# Editing a nanobody against a Sphingomonas lysozyme inhibitor domain

A phenylalanine sits in a loop of the target, its ring meeting several side chains of the starting nanobody, among neighbouring strands and loops that mix hydrophobic, polar and charged residues. The target is a C-type lysozyme inhibitor domain-containing protein from Sphingomonas, possibly just one domain of it.

Target: MAALALLALAGCGDSEDAPSANVASPASVPTATPSVVASRVPERLTVTTNEPFYSVAIDRDVLTLTGVDMPRRTLRVVNRHVAVEARAWEARDDRGTIGVRVVRAPCEDDMSGAPRDFTATLTIDGRATVRGCGFVGTPAPPPGEASPVAATIPARFIGRWNRDAAACATPAASIEGVRVTPSELWFHESVGVVKRVEPIGPDQIRVTAAYEGEGERWTATQTLRVEGDRLVIVTDGRPFSRIRCPQ

Starting nanobody: QVQLQESGGGLVQAGGSLRLSCAKSGRGLSIHMVGWFRQAPGKEREFVAAILWDFGVTNYADSVKGRFTILRDKGMNTAYLQMNSLEPEDTAVYYCAAVLEYPRSDDTKRFWGQGTQVTVSS

Structure prediction before any mutation:
Amino acid sequence: MAALALLALAGCGDSEDAPSANVASPASVPTATPSVVASRVPERLTVTTNEPFYSVAIDRDVLTLTGVDMPRRTLRVVNRHVAVEARAWEARDDRGTIGVRVVRAPCEDDMSGAPRDFTATLTIDGRATVRGCGFVGTPAPPPGEASPVAATIPARFIGRWNRDAAACATPAASIEGVRVTPSELWFHESVGVVKRVEPIGPDQIRVTAAYEGEGERWTATQTLRVEGDRLVIVTDGRPFSRIRCPQ
Amino acid sequence: QVQLQESGGGLVQAGGSLRLSCAKSGRGLSIHMVGWFRQAPGKEREFVAAILWDFGVTNYADSVKGRFTILRDKGMNTAYLQMNSLEPEDTAVYYCAAVLEYPRSDDTKRFWGQGTQVTVSS
């Protein structure tokens, strides 16, 4: 049991007029309750290491270790240490224990120019520590990476499209229709939420969308080309032509 | 089915440049991270560069910092390794590797490419 729950010590634990259990004296020694200052290291962050390359995501009581040479591990945080400029987590699963220590200090491993405000160390199952960097959210993109492209499908692609006029007239009987909106592509049993639209020709765009359907999620890139009243969508190198359906 | 396809290798003079590509094809599974590794004859496979897909965060081995750049095109599900100022010591088989995620699950599947030869002549 940690004996650090008490607020005051030097000059008396209750050096003030009344026992002030939740208030730390500015001059007191560190006690069990670091109640005065929120840590400058957030509770949620991601750590990466280089050799080996690992990614560690920390979110509340869950620590997720991912690498290319091992199965992913999802571990429960069993111990924490919090200080003004540092945090540490100990997490456990049925295979062992992972320790992560993070300090608020600039990290030298980033040559991309994107800032990383945290230095980290990772210990897997009691083995030698591996150094890395920590970050929160999406860092600024590296110099030279293209800015995000618009995520809105242009008007000339929008509408209901289907194989032929018969399919347009009876959409419930067709599985080949698509409904295109500025932000979504609606297929028979899947919906794509548009994430990126790149113009690649006067009537041609490349669309990246996050799809969900039949209990699965995936990201796909498709080329959309409009030729008069026809829409050609290329998926996995396979074109499919549709006509515009009346409103 | 999901596949990784590597391309872009070949023979180049010292000081030259190459761009490797690693493209995910097929439906299902989302890219979580992509890494590039290399193995020279008689040596162990070593880390070169990696990218966390959604964050765009990149990591590099010290031996390639400043010369190599890993890039992603989320629209093409493709990672690139731009290799500049190539030296004979960069001669190796280069592999891409990806960690892919299942929908609505913490489970992952790992894929390795077949490798592409890069030869830097002096």
């Amino acid at each position: 049991m940690a004996a650090l729950a008490l607020l005051a010590l030097a000059g008396c634990g209750d050096s003030e007029d009344a026992p002030s259990a939740n208030v730390a004296s500015p001059a007191s020694v560190p006690t069990a309750t670091p109640s005065v200052v929120a840590s400058r290291v957030p509770e949620r962050l991601t750590v990466t290491t280089n050799e080996p390359f690992y990614s560690v995501a920390i979110d509340r009581d869950v620590l997720t270790l991912t690498g290319v040479d091992m199965p992913r591990r999802t571990l429960r945080v069993v111990n924490r240490h919090v200080a003004v400029e540092a945090r540490a987590w100990e997490a456990r699963d049925d295979r062992g224990t992972i320790g992560v220590r993070v300090v608020r200090a600039p990290c030298e491993d980033d040559m991309s120019g994107a800032p990383r405000d945290f230095t980290a160390t990772l210990t897997i199952d009691g083995r030698a520590t591996v150094r890395g960097c920590g970050f929160v959210g999406t860092p600024a993109p590296p110099p030279g990476e293209a800015s995000p492209v618009a995520a809105t499908i242009p008007a000339r692609f929008i509408g209901r499209w289907n194989r032929d006029a018969a399919a347009c007239a009876t959409p419930a009987a067709s599985i080949e229709g698509v409904r295109v909106t500025p932000s979504e592509l609606w297929f028979h049993e899947s919906v794509g939420v548009v994430k990126r639209v790149e113009p690649i020709g006067p009537d041609q765009i490349r669309v990246t969308a996050a799809y969900e359907g039949e209990g699965e999620r995936w990201t796909a890139t498709q080329t959309l080309r409009v030729e008069g009243d026809r829409l050609v969508i290329v998926t996995d190198g396979r074109p499919f032509s549709r006509i515009r359906c009346p409103q | 089915q999901v596949q990784l396809q590597e391309s872009g290798g070949g023979l180049v003079q010292a000081g030259g440049s190459l761009r490797l590509s690693c493209a995910k094809s097929g439906r299902g599974l989302s890219i979580h991270m992509v890494g590039w590794f290399r193995q020279a004859p008689g040596k162990e496979r070593e880390f070169v560069a990696a990218i966390l897909w959604d964050f765009g965060v990149t990591n590099y081995a010290d031996s390639v910092k400043g010369r190599f750049t890993i890039l992603r095109d989320k629209g093409m599900n493709t990672a690139y390794l731009q290799m500049n100022s190539l030296e004979p010591e960069d001669t190796a088989v280069y592999y891409c590797a990806a960690v892919l995620e299942y929908p609505r699950s913490d489970d992952t599947k790992r894929f390795w490419g077949q490798g592409t030869q890069v030869t830097v002549s002096s």

Every structure and binding change here is a computer prediction rather than an observation. Numbering runs sequentially along each chain, without an antibody scheme. Each variant edits the parent, the best nanobody so far, and is compared with it.

## Val57→Ile

Q: In CDR2, Val57 rests against target Phe135 and Pro139. What does one more carbon do?

A: The edit is predicted to be deleterious. Isoleucine also reaches target Phe53, but the nanobody shifts and its Arg45 loses a salt bridge to target Asp69. Such losses may outweigh the added packing.

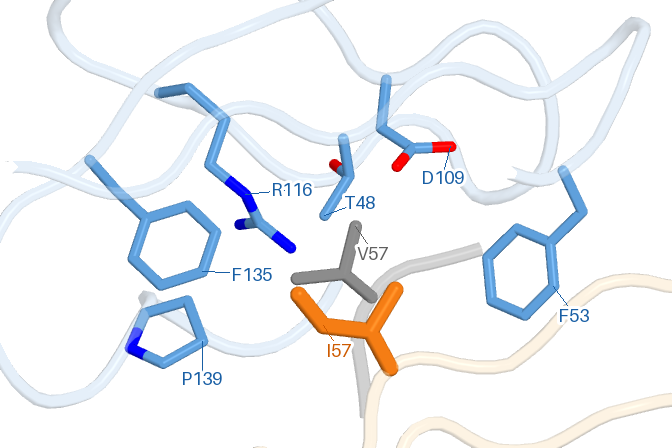
Val57→Ile near target Phe53, Phe135 and Pro139, with the old side chain gray, the new one orange and target residues blue. The close-ups each come from a single predicted structure, whose polar contacts are dashed; a bond that most other predictions lack is treated as absent in the text.

## His32→Asp

Q: His32, in CDR1, lies against target Thr66. How does an acid fare there?

A: The modelled interaction gets weaker. Aspartate only grazes target Thr66 and Arg72, and in the shifted pose nanobody Phe47 leaves target Asn50, Glu51 and Phe53. Packing is apparently surrendered with too little in return.

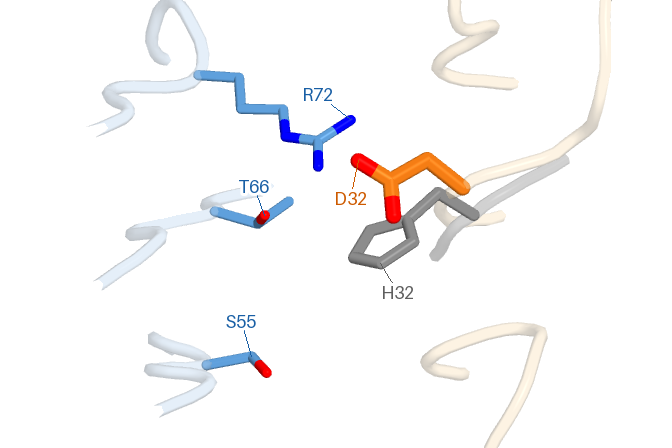
His32→Asp beside target Ser55, Thr66 and Arg72.

## Gly28→Thr

Q: Gly28, in CDR1, skims target Glu216, Arg217 and Trp218. What if it gains a side chain?

A: This is predicted to be deleterious. No reliable pose emerges, so contacts offer no explanation, though the loop may need glycine's flexibility.

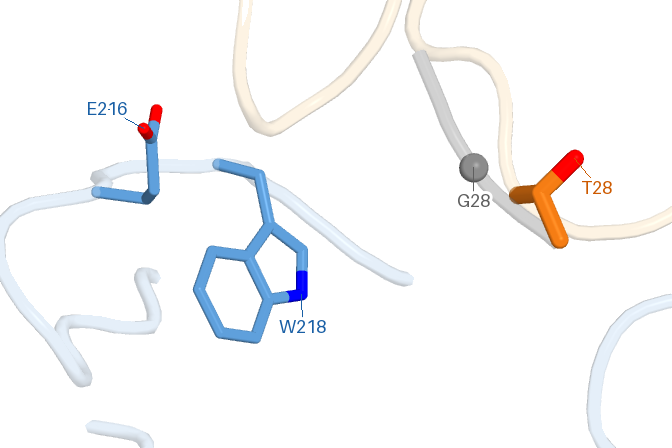
Gly28→Thr near target Glu216 and Trp218.

## Phe55→Lys

Q: Phe55, in CDR2, leans on target Phe135. What follows from swapping its ring for a charged chain?

A: The modelled interaction gets much weaker, and the binder's placement becomes uncertain. Lysine probably cannot replace a broad nonpolar face against the target's ring.

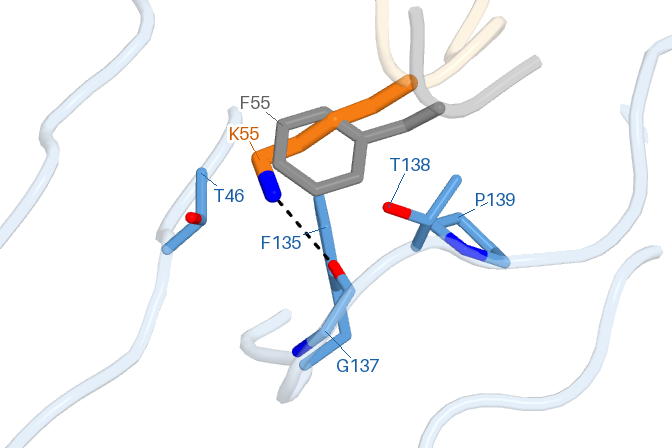
Phe55→Lys with target Thr46, Phe135 and Pro139.

## His32→Asp and Val57→Ile

Q: His32 contacts target Thr66, while Val57 contacts target Phe135 and Pro139. What happens when both change together?

A: The pair is predicted to be beneficial and becomes the parent. In a shifted pose, Asp32 hydrogen-bonds to target Thr66 and forms a salt bridge with target Arg72, while Ile57 adds target Phe53. Each edit loses alone, so together they seem to settle a pose that satisfies the aspartate.

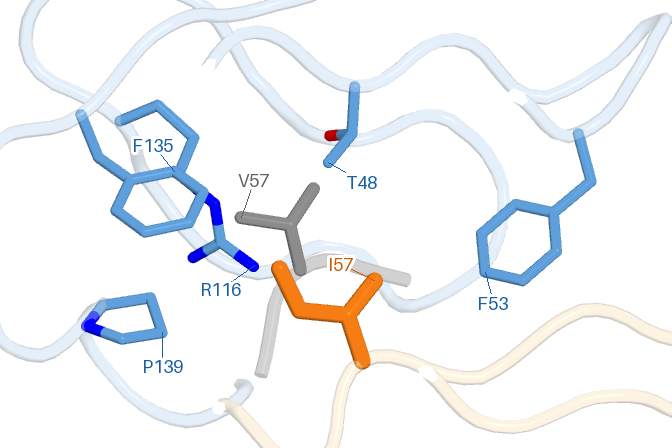
Val57→Ile among target Phe53, Phe135 and Pro139.

## Ser30→Glu, Ile51→Ser and Phe55→Glu

Q: Ser30 (CDR1) has no steady partner, Ile51 (CDR2) brushes target Phe53, and Phe55 now covers target Thr46, Phe135 and Pro139. How do more polar replacements fare?

A: They are predicted to be strongly deleterious, with no dependable pose. A charge at 55 is suspect, as with lysine, but the other edits may contribute.

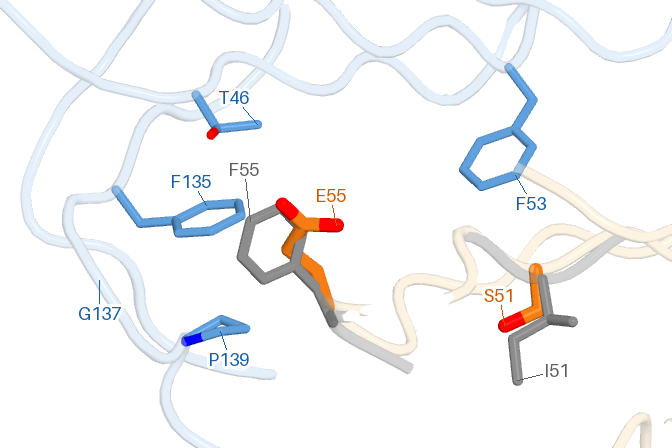
Phe55→Glu and Ile51→Ser, laid onto the parent's pose near target Phe53, Phe135 and Pro139.

## Phe55→Val and Arg110→Leu

Q: Phe55 covers target Thr46, Phe135 and Pro139. Arg110, in CDR3, hydrogen-bonds to the backbone of target Val68 and pairs with target Asp69. What do aliphatic replacements do?

A: The modelled interaction gets far weaker. Val55 retains only target Pro139, Leu110 merely rests on target Asp69, and Asp32 loses target Thr66 as the pose moves. Valine may be too short, though the edits are not separated.

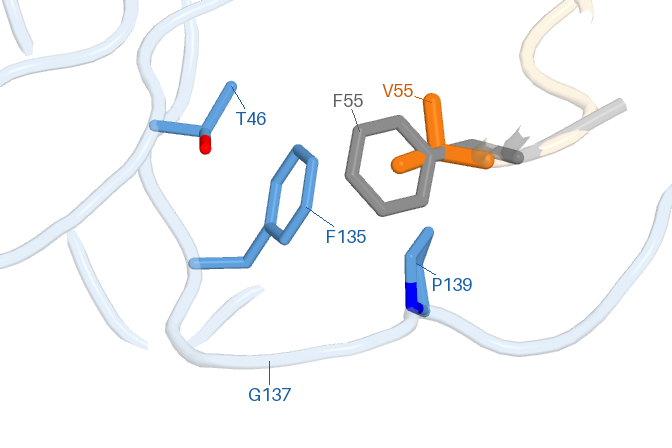
Phe55→Val with target Thr46, Phe135 and Pro139.

## Asp54→Asn and Ile57→Ser

Q: In CDR2, Asp54 has no steady partner, while Ile57 meets target Phe53, Phe135 and Pro139. What comes of changing both?

A: The combination is predicted to be strongly deleterious and yields no trustworthy pose. Small, polar serine plausibly leaves those rings uncovered, although Asn54 could share responsibility.

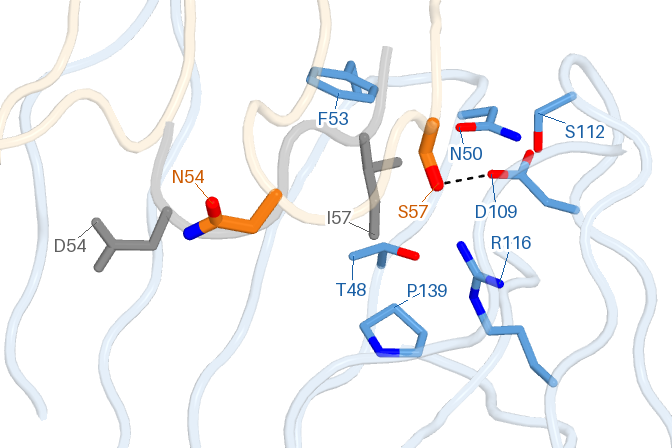
Ile57→Ser and Asp54→Asn near target Thr48, Phe53 and Pro139.

## Leu52→Arg, Ile57→Pro and Ser105→Ala

Q: Leu52 (CDR2) touches target Ser55, Ile57 meets target Phe53, Phe135 and Pro139, and Ser105 (CDR3) grazes target Arg73. How does this trio of edits fare?

A: The modelled interaction weakens sharply, leaving the pose unresolved. Arginine may crowd the interface and proline may distort CDR2, but no single cause is established.

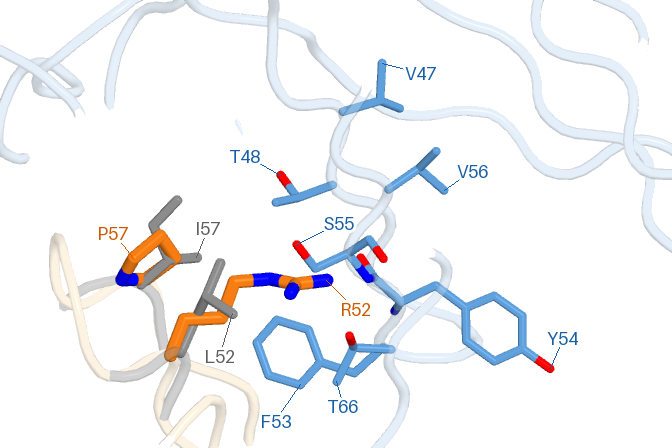
Ile57→Pro and Leu52→Arg, laid onto the parent's pose near target Thr48, Phe53 and Ser55.

## Ser105→Asn

Q: Ser105 makes only glancing contact with target Arg73. What does a longer polar side chain do?

A: It is predicted to be beneficial and is carried forward. Asn105 lies against target Thr74 and hydrogen-bonds to its backbone and to target Asp93. Nanobody Asp106 also no longer sits close to the like-charged target Asp94. The amide's reach probably helps.

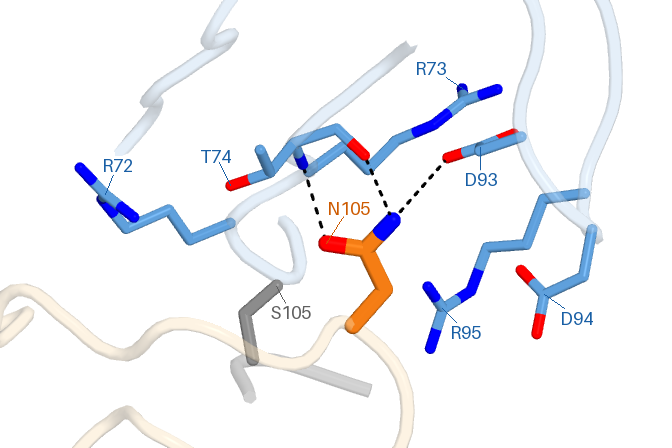
Ser105→Asn, with the parent laid onto the new pose near target Arg73, Thr74 and Asp93.

## Phe55→Val and Asn105→Thr

Q: Phe55 covers target Thr46, Phe135 and Pro139, and Asn105 bonds to target Thr74 and Asp93. What if both become shorter and branched?

A: A much weaker interaction is modelled, without a credible pose. Both edits remove groups that make contacts, so either could be responsible.

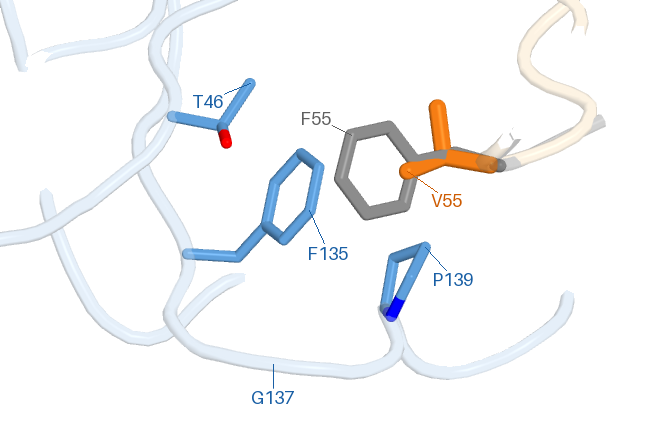
Phe55→Val, laid onto the parent's pose beside target Thr46, Phe135 and Pro139.

## Phe55→Val, Tyr102→Asp and Arg110→Leu

Q: Phe55 keeps those same partners. In CDR3, Tyr102 makes a backbone hydrogen bond to target Arg72, and Arg110 engages target Val68 and Asp69. What does replacing all three do?

A: The set is predicted to be highly deleterious. The pose shifts, Val55 holds only target Pro139, Asp102 finds no steady partner, and Leu110 touches only target Asp69. Lost aromatic packing is again a plausible cause.

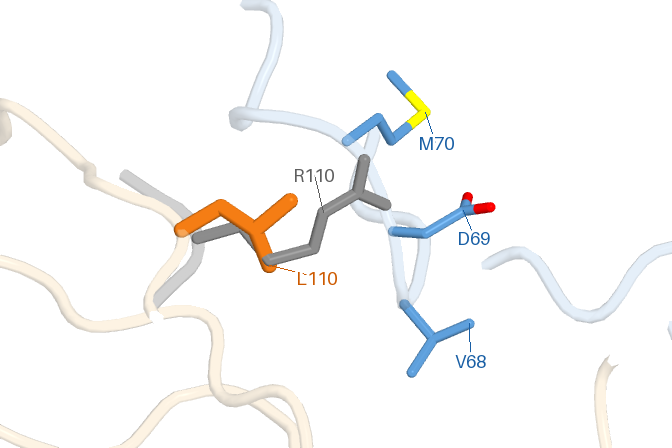
Arg110→Leu, with the parent laid onto the new pose beside target Val68, Asp69 and Met70.

## Ser30→Ile, Glu101→Tyr and Arg110→Leu

Q: Ser30 lacks a steady partner, Glu101 (CDR3) lies against target Arg72, and Arg110 engages target Val68 and Asp69. How do more hydrophobic residues fare?

A: The modelled interaction gets stronger, making this the parent. Tyr101 and nanobody Thr108 rest on target Arg72, Leu110 meets target Asp69 and Met70, and Ile30 stays unengaged. Tyrosine suits arginine's flat charged group and leucine suits methionine, but no edit can claim sole credit. Leu110's earlier losses may owe more to Val55.

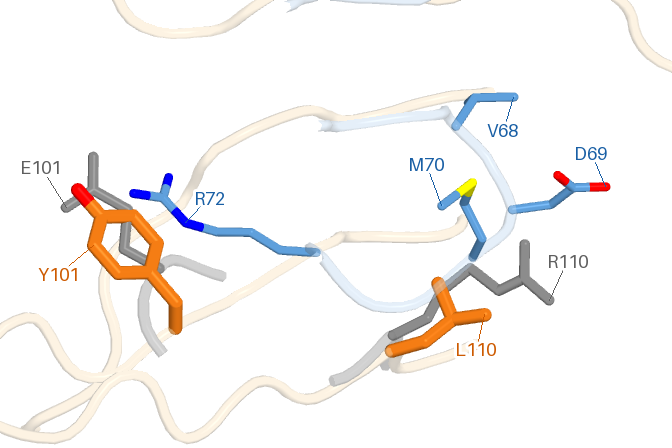
Arg110→Leu and Glu101→Tyr with target Asp69, Met70 and Arg72.

## Leu29→Phe and Phe55→Val

Q: Leu29, in CDR1, has no steady target contact, while Phe55 meets target Phe135 and Pro139. What if one gains a ring and the other loses one?

A: The exchange is predicted to be strongly deleterious. Phe29 finds no partner, Val55 loses target Phe135, and Asp32 loses its hydrogen bond to target Thr66. Every variant containing Val55 suffers a large predicted loss, which implicates it, although it never appears alone.

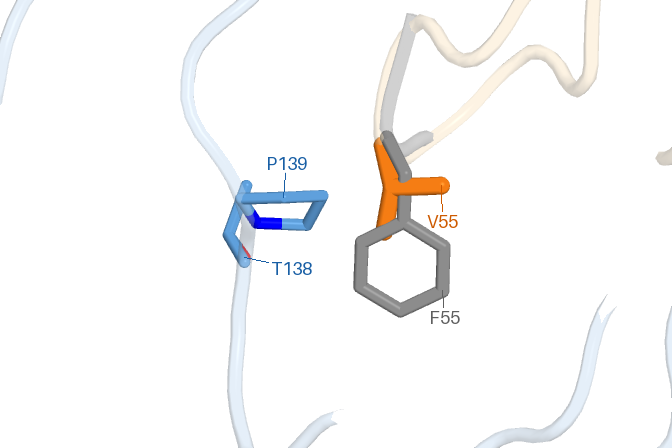
Phe55→Val, with the parent laid onto the new pose near target Thr138 and Pro139.

## Val34→Ser

Q: Val34, in CDR1, scarcely reaches target Val68. What does serine change?

A: The edit is predicted to be neutral, and the parent stays. Serine's contact is equally faint, so the position probably contributes little directly.

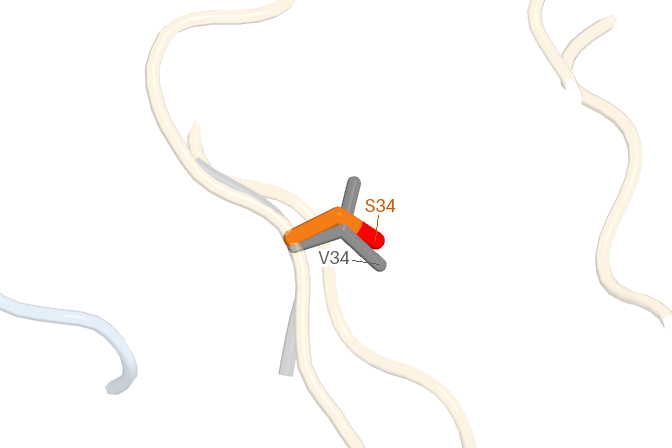
Val34→Ser, with the parent laid onto the new pose and no target residue close enough to draw.

## The resulting nanobody

The best design carries Ser30→Ile, His32→Asp, Val57→Ile, Glu101→Tyr, Ser105→Asn and Arg110→Leu. Its interface is confidently modelled, and its predicted interaction is far stronger than the starting nanobody's.

Final nanobody: QVQLQESGGGLVQAGGSLRLSCAKSGRGLIIDMVGWFRQAPGKEREFVAAILWDFGITNYADSVKGRFTILRDKGMNTAYLQMNSLEPEDTAVYYCAAVLYYPRNDDTKLFWGQGTQVTVSS

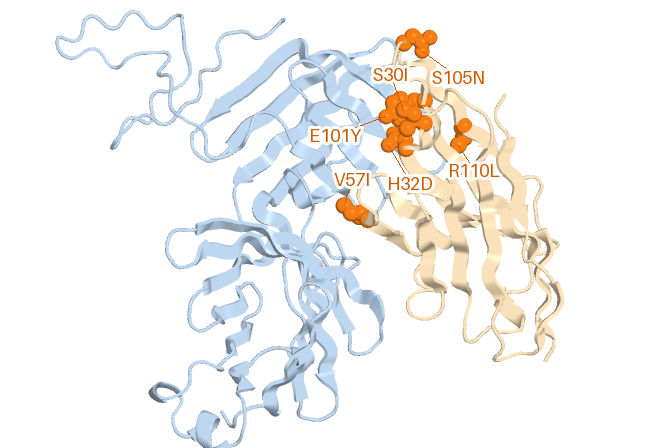
The whole final complex, with the target pale blue, the nanobody pale orange and side chains that differ from the start as orange spheres.

## What this target wants

The predictions favor hydrophobic cover for target Phe53, Phe135 and Pro139, supplied by an aromatic ring at nanobody position 55 and by Ile57, which helps when paired with Asp32. That acid engages target Thr66 and Arg72. Nanobody Met33, Phe37, Phe47, Ala50 and Val99 surround target Val68, while Asn59 hydrogen-bonds to target Asn50.

In CDR3, the predictions favor Tyr101 against target Arg72 and Leu110 against target Met70, tested as a set with Ile30. They also favor an amide at 105, although its hydrogen bonds are not among the final model's contacts.

They disfavor charged or small side chains at 55, threonine at 28, and combinations placing serine or proline at 57. They also warn against judging edits only singly, since two predicted losses can combine into a gain.